Researcher: Which surface does this nanobody cover on its target, the fructose IIA component of a PTS system from Erysipelotrichales?

The target: MIGLVVATHGSLAEAFVDSGRLIVGNIGNVAQLGLFHGDSIEQFEIKIRRAIEQTDEGDGVIVLTDLLGGSPCNVSARAIGSLYKDRKLECFYGINLPIFLEAVTSRSFMDFDQLKEHMEKIFQDTYGVLSSKIRYSACEE

The starting binder: DVQLQASGGGSVQAGGSLRLSCVASQNLDFFLSLGWYRQVPGSQRERVALIYGKHTVYAGSVEGRFTISRDNAKNSIYLQMNNLKPEDSAVYYCRALSDGEYWGQGTQVTVSS

Structure prediction before any mutation:
Amino acid sequence: MIGLVVATHGSLAEAFVDSGRLIVGNIGNVAQLGLFHGDSIEQFEIKIRRAIEQTDEGDGVIVLTDLLGGSPCNVSARAIGSLYKDRKLECFYGINLPIFLEAVTSRSFMDFDQLKEHMEKIFQDTYGVLSSKIRYSACEE
Amino acid sequence: DVQLQASGGGSVQAGGSLRLSCVASQNLDFFLSLGWYRQVPGSQRERVALIYGKHTVYAGSVEGRFTISRDNAKNSIYLQMNNLKPEDSAVYYCRALSDGEYWGQGTQVTVSS
Repeated sequence: MIGLVVATHGSLAEAFVDSGRLIVGNIGNVAQLGLFHGDSIEQFEIKIRRAIEQTDEGDGVIVLTDLLGGSPCNVSARAIGSLYKDRKLECFYGINLPIFLEAVTSRSFMDFDQLKEHMEKIFQDTYGVLSSKIRYSACEE
Repeated sequence: DVQLQASGGGSVQAGGSLRLSCVASQNLDFFLSLGWYRQVPGSQRERVALIYGKHTVYAGSVEGRFTISRDNAKNSIYLQMNNLKPEDSAVYYCRALSDGEYWGQGTQVTVSS
């Protein structure tokens, strides 16, 4: 099974996993890491590296981060750069709950390259403006 | 609660066609994804086809032969199965994902040589 490492500012990673369990039930082989005020960036990188190693069952690991250019993303890039020779690794940034759920539910049916391509393809359809889908006046009835 | 009712299974000779249907109890636009899965006794359930927004995804073994589609007016999703092979024989389940994971009851497809 492809490993997942969710690495974010604050409690956001924990919240993704908690919401995922609520919607799809038990979720295995997912690590969650939050960077909090006052945390060491160096220690956070060690945690991400260990999470990659612990979740890699031989099928690769996808790292899911929040802000491009934020410490979780930059540190994930460094961790990947140090581990990529022996592993299939990729990082997605700016994640949301739909893309997290799709990764969790699709990794049993796809190899690493297929899952990476699938996530890239659908990502633009994971967000939008609600008035593009429905009219608010129809919801009052 | 979301309910899914699958139908359209049956027996057909290799090379034949079948169309599966699944009726949802609510508007299809409120699902993140809609799909068809299949299971052979003693095996894990596998994904056959998925609709996610405007995108469709197929298992490699069925690509070019199967087509997933939807009809929002009927709250229905379909699986058109062409050029059927004996290895396509399975119970087929429709699935919808939203604030939960919802499954149809299954419909048997049997393809004879």

Modeller: A patch of helices and loops. Numbering sequentially along each chain, binder F30, L32 and Y37 rest on target I134, P98 and F109. Binder R47 forms a salt bridge with target E102, while binder Y52 and H55 lie against target I122 and D125. All structures and outcomes here are computed, not measured.

Researcher: The first round is G53N/R95G/L97R/D99S. Binder G53 grazes target D125, and the CDR3 residues graze target I23, V24 and T105. Improvement or regression?

Modeller: A large predicted regression, with no reliable pose. Arginine may suit the greasy I23 and V24 poorly, but no mutation is isolated.

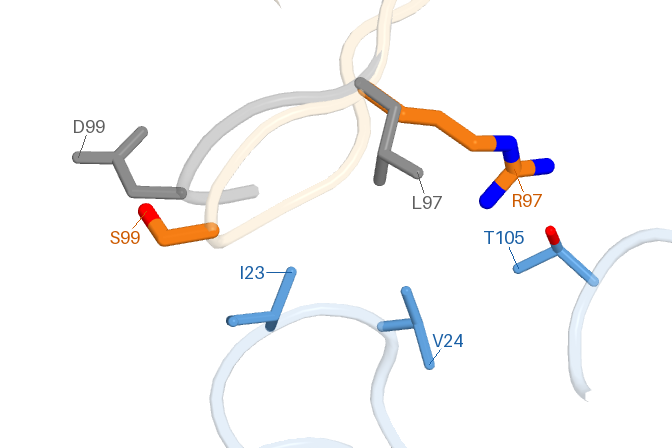
L97R and D99S overlaid on the earlier pose near target I23, V24 and T105, with old side chains gray, new ones orange and target residues blue. Dashes in these pictures mark polar contacts in a single prediction; the text goes by what most predictions agree on, which may be fewer bonds.

Researcher: L34M changes a CDR1 residue with no lasting target contact. Does the hold loosen?

Modeller: No, it is predicted to tighten, and L34M is carried forward. Methionine makes no lasting contact either, but binder V57 now meets target M110 and H118, and binder R47 loses its salt bridge. The effect is presumably indirect.

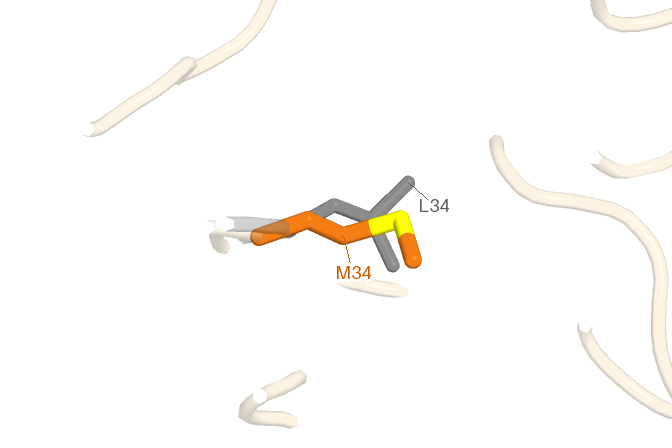
L34M, with no target residue close enough to draw.

Researcher: Binder S33 just brushes target E102. Does S33T improve complementarity?

Modeller: No, modelled binding is far worse. Threonine hydrogen-bonds to target E102 and H118, while binder R47 loses target S106 and F109, and binder Y52 loses target E102. The local gain may come at its neighbours' expense.

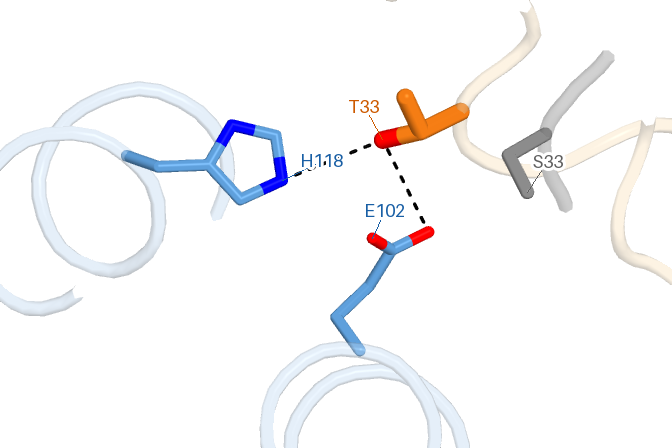
S33T beside target E102 and H118.

Researcher: Binder E101 skims target I23 and V24. Would E101L destabilise the complex?

Modeller: No, predicted stability is about the same, and it is not kept. Leucine suits those hydrophobic residues in principle, but it still only skims them.

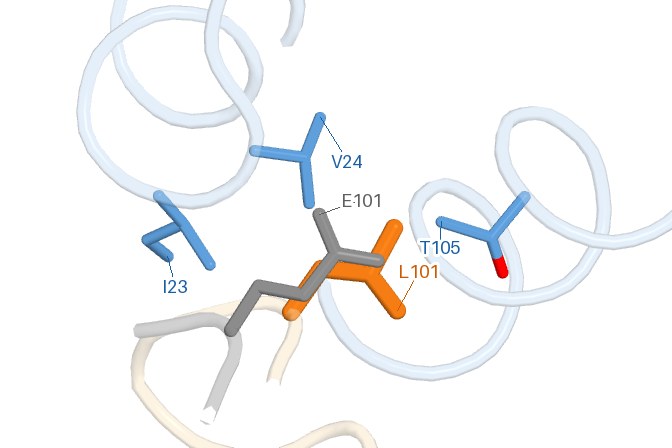
E101L near target I23, V24 and T105.

Researcher: In L32W/K54H/V57H/D99I, binder L32 sits on target P98 and V57 on target M110 and H118, while K54 and D99 graze target Q124 and I23. Is binding enhanced?

Modeller: No, predicted binding falls sharply, without a dependable pose. The larger rings might crowd the interface.

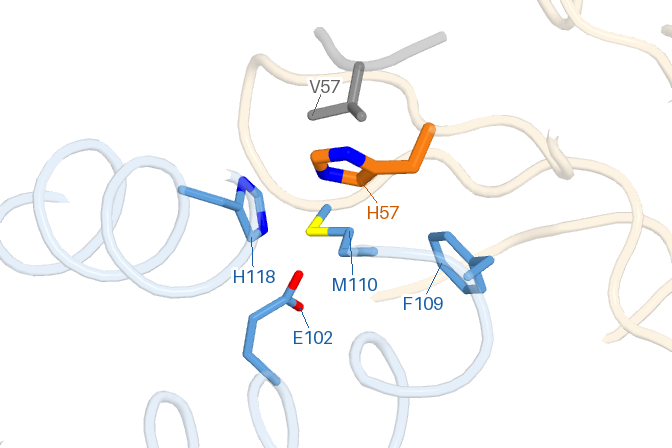
V57H near target E102, F109, M110 and H118.

Researcher: How does Y52F/V57T/L97G/E101S affect the bound state? Binder Y52 lies against target E102, I122 and T126, V57 against target M110 and H118, and the others lightly touch target I23 and V24.

Modeller: The model strongly destabilises it and finds no convincing placement. Glycine removes the entire leucine side chain, one possible cause among several.

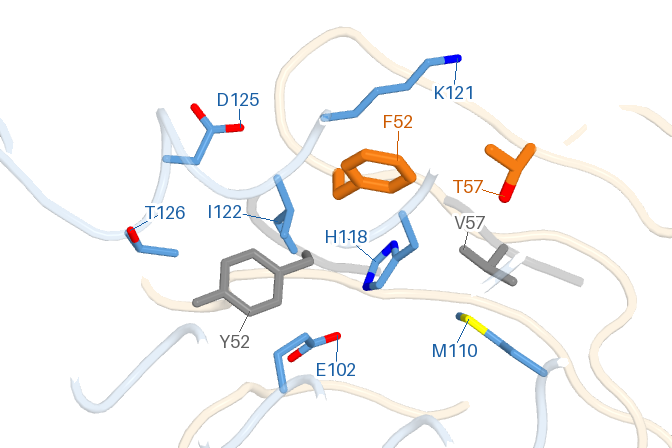
Y52F and V57T among target E102, M110, H118, I122 and T126.

Researcher: L32F/R95K/S98H/G100E alters the contact with target P98 and light CDR3 touches on target T105 and I23. Better or worse than the best design so far?

Modeller: Far worse in the prediction, with no trustworthy pose. Added bulk or charge could be responsible.

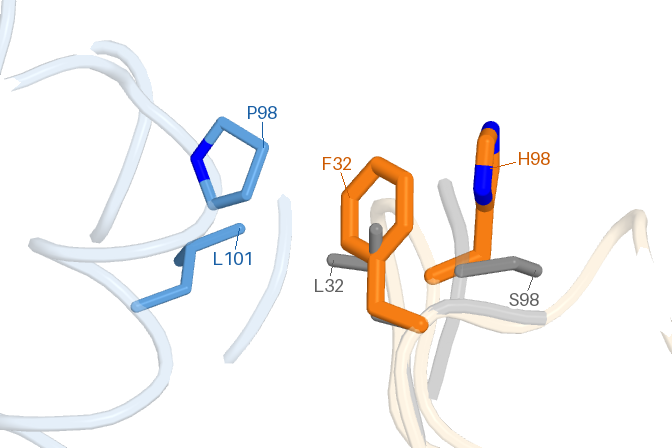
L32F and S98H overlaid on the earlier pose near target P98 and L101.

Researcher: Binder L50, in CDR2, only just reaches target E102, S106 and H118. Would L50F loosen the hold?

Modeller: Yes, the expected hold is much looser. The ring presses against target E102 and H118, while binder V57 loses target M110 and H118. There may be too little room for it.

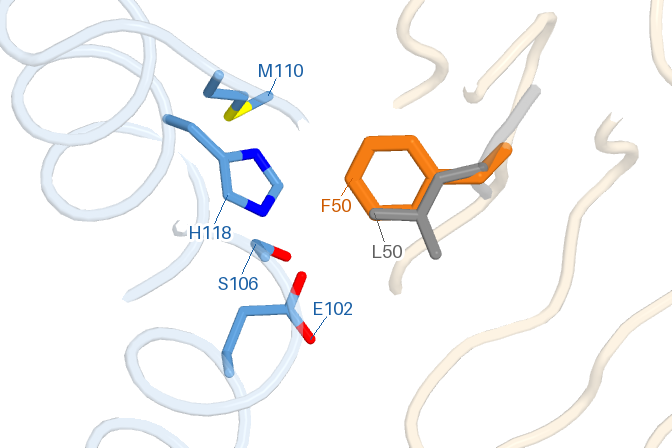
L50F beside target E102, S106, M110 and H118.

Researcher: Does Y52F alone improve the fit where the tyrosine meets target E102, I122 and T126?

Modeller: No, computed binding is about level, and it is not kept. Phenylalanine retains those contacts, suggesting the hydroxyl is dispensable.

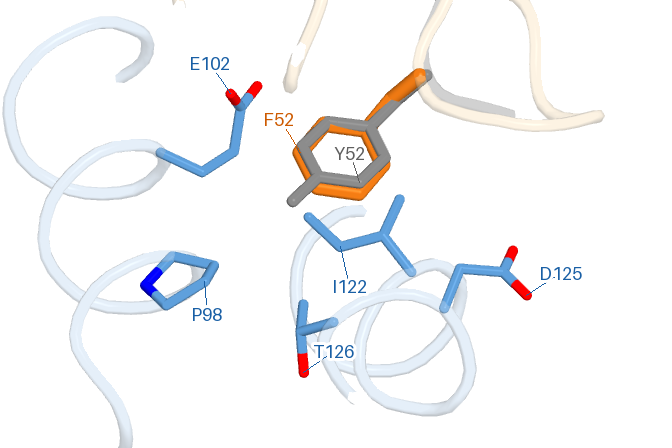
Y52F with target P98, E102, I122, D125 and T126.

Researcher: Binder L97 lightly touches target I23, V24, L101 and T105. Would L97A destabilise the complex?

Modeller: Yes, severely in the prediction, and no reliable pose remains. Such light contacts hardly explain that. Leucine may shield this largely hydrophobic patch or support the shape of CDR3.

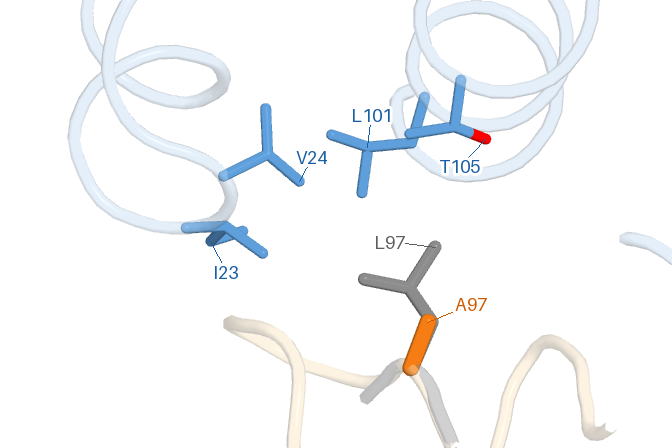
L97A overlaid on the earlier pose near target I23, V24, L101 and T105.

Researcher: In F30N/L50Y/L97F/G100F, binder F30 rests on target I134, L50 brushes target E102, and L97 and G100 brush target I23. Does binding strengthen?

Modeller: No, it is predicted to weaken greatly, with the placement uncertain. Tyrosine could repeat the apparent crowding at binder position 50, though the other mutations may also hurt.

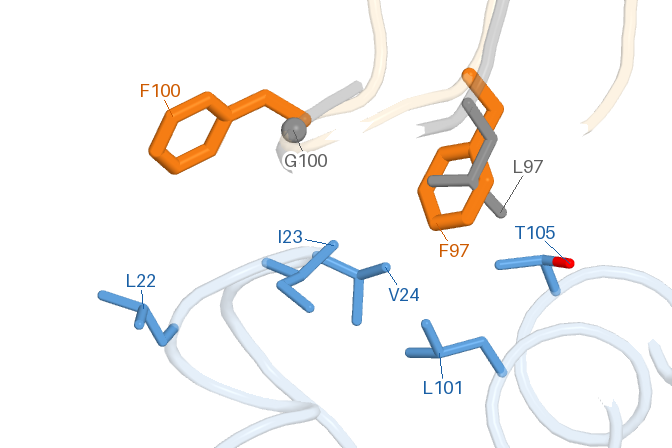
L97F and G100F near target L22, I23, V24, L101 and T105.

Researcher: What does L32M/S33N/L50K/D99V do to the bound state? Binder L32 covers target P98, S33 and L50 skim target E102, and D99 skims target I23.

Modeller: It is heavily destabilised in the model, with no firm pose. Lysine might have paired with target E102, but nothing shows that it does.

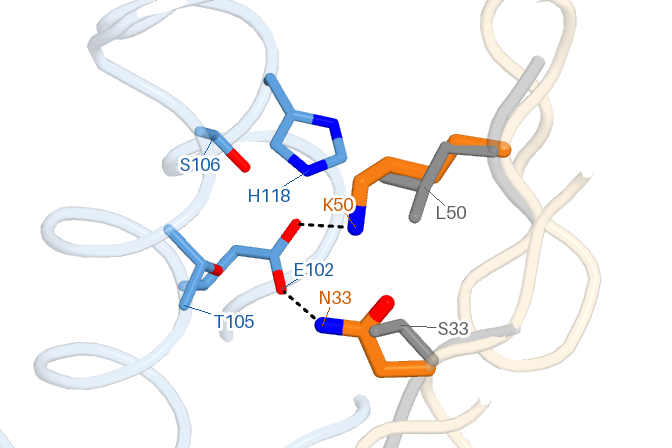
L50K and S33N near target E102, T105, S106 and H118.

Researcher: S33K/Y52T/V57R/G100R replaces residues touching target E102, I122, M110 and I23, respectively. Gain or loss?

Modeller: A large predicted loss, with no credible placement. Removing the ring from target I122 and adding long, charged side chains are both plausible causes.

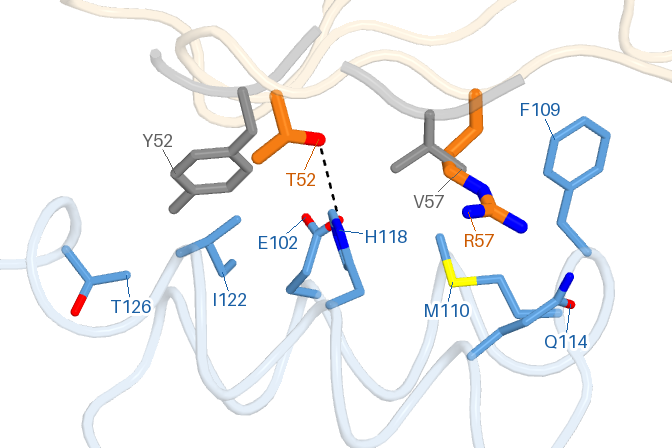
Y52T and V57R among target E102, M110, H118, I122 and T126.

Researcher: And F30Y/S33K/V57Q/S98F, where the old residues touch target I134, E102, M110 and I23, respectively? Does the hold slacken?

Modeller: Yes, the predicted hold is far weaker and the pose unresolved. Every side chain grows, so crowding is possible.

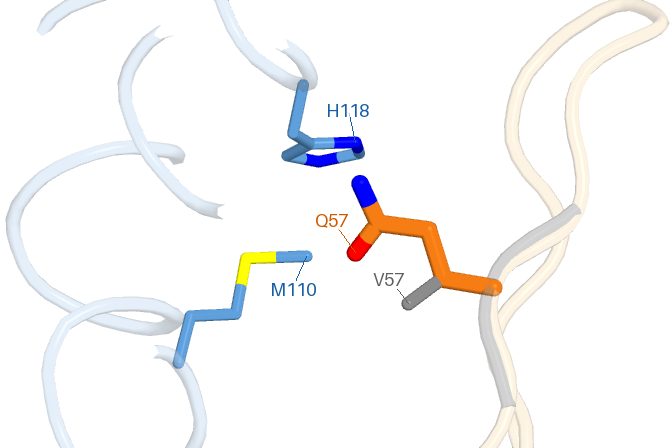
V57Q overlaid on the earlier pose near target M110 and H118.

Researcher: Binder V57 sits against target M110 and H118. Does V57N improve complementarity?

Modeller: Yes, modelled binding improves, and V57N joins L34M. Asparagine only grazes those residues, but binder R47 now meets target M110, though it loses its bond to target S106. Binder S33 hydrogen-bonds to target E102, and binder Y52 reaches target D125. The small polar residue may let its neighbours settle.

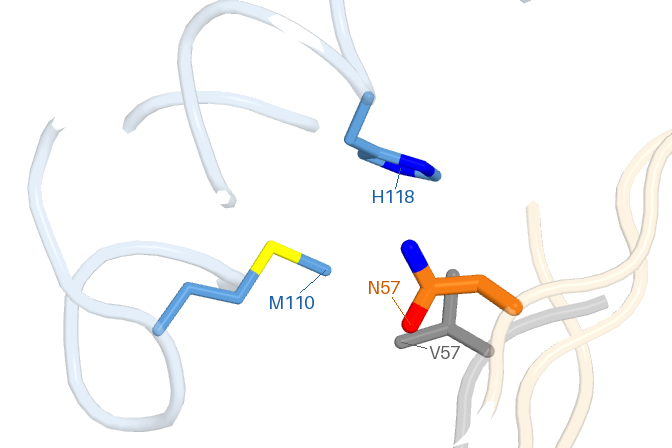
V57N near target M110 and H118.

Researcher: In D29L/S33T/Y52F/E101L, binder D29 has no lasting contact, S33 bonds to target E102, Y52 covers target E102, I122, D125 and T126, and E101 grazes target I23, V24 and T105. Is the complex destabilised?

Modeller: No, it is predicted to be more stable, and all are kept. Binder L29 lies on target K133, probably along its hydrocarbon stem. Binder T33 bonds to target E102 through both backbone and side chain, F52 keeps its partners except E102, and binder L101 settles on target V24 and T105. Alone, and before V57N, S33T was much worse and Y52F and E101L were neutral, so context may matter. D29L is never tested alone, and no single mutation earns the credit.

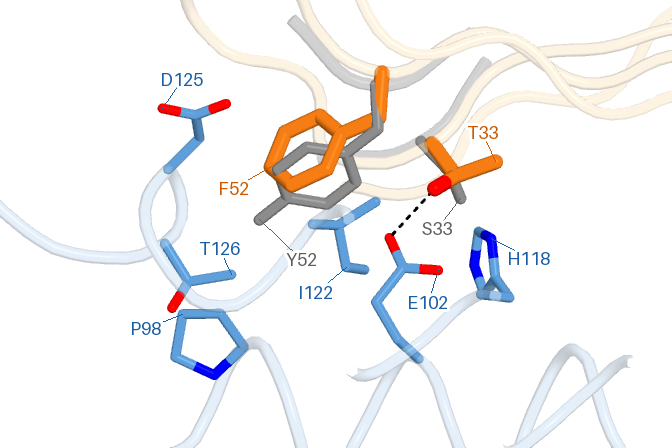
Y52F and S33T among target P98, E102, H118, I122, D125 and T126.

Researcher: Which design is best overall?

Modeller: The one with D29L/S33T/L34M/Y52F/V57N/E101L, which has a confidently modelled interface and is predicted to bind far better than the start.

Its sequence: DVQLQASGGGSVQAGGSLRLSCVASQNLLFFLTMGWYRQVPGSQRERVALIFGKHTNYAGSVEGRFTISRDNAKNSIYLQMNNLKPEDSAVYYCRALSDGLYWGQGTQVTVSS

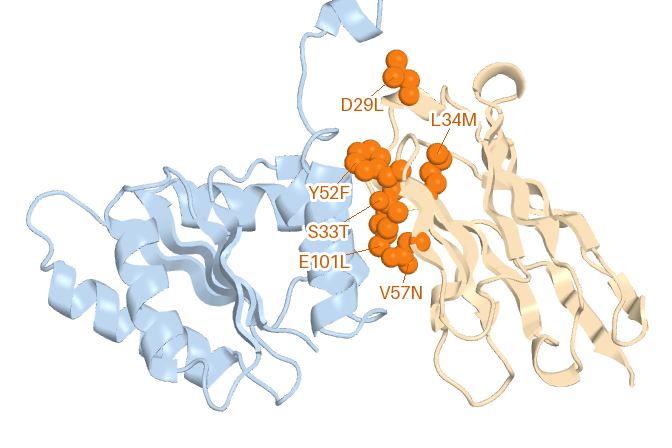
The final complex, target pale blue and binder pale orange, with mutated side chains as orange spheres.

Researcher: What does this target want from a binder?

Modeller: The predictions favor leucines at binder positions 29, 32, 97 and 101, covering target K133, P98, L101 and V24, respectively, although only L97 is shown by a single mutation to matter. They favor an aromatic ring at binder 52 over target I122, and a small hydrogen-bonding residue at binder 33 for target E102, with threonine depending on context. Binder M34 and N57 appear to help indirectly.

The remaining supports are binder Y37 on target F109, R47 bonding to target Q114 and the F109 backbone, H55 bonding to target D125 and the K121 backbone, and R95 bonding to the target T105 backbone. The predictions argue against shrinking binder L97, placing a ring at binder 50, or assuming that extra contacts at one position mean a better complex.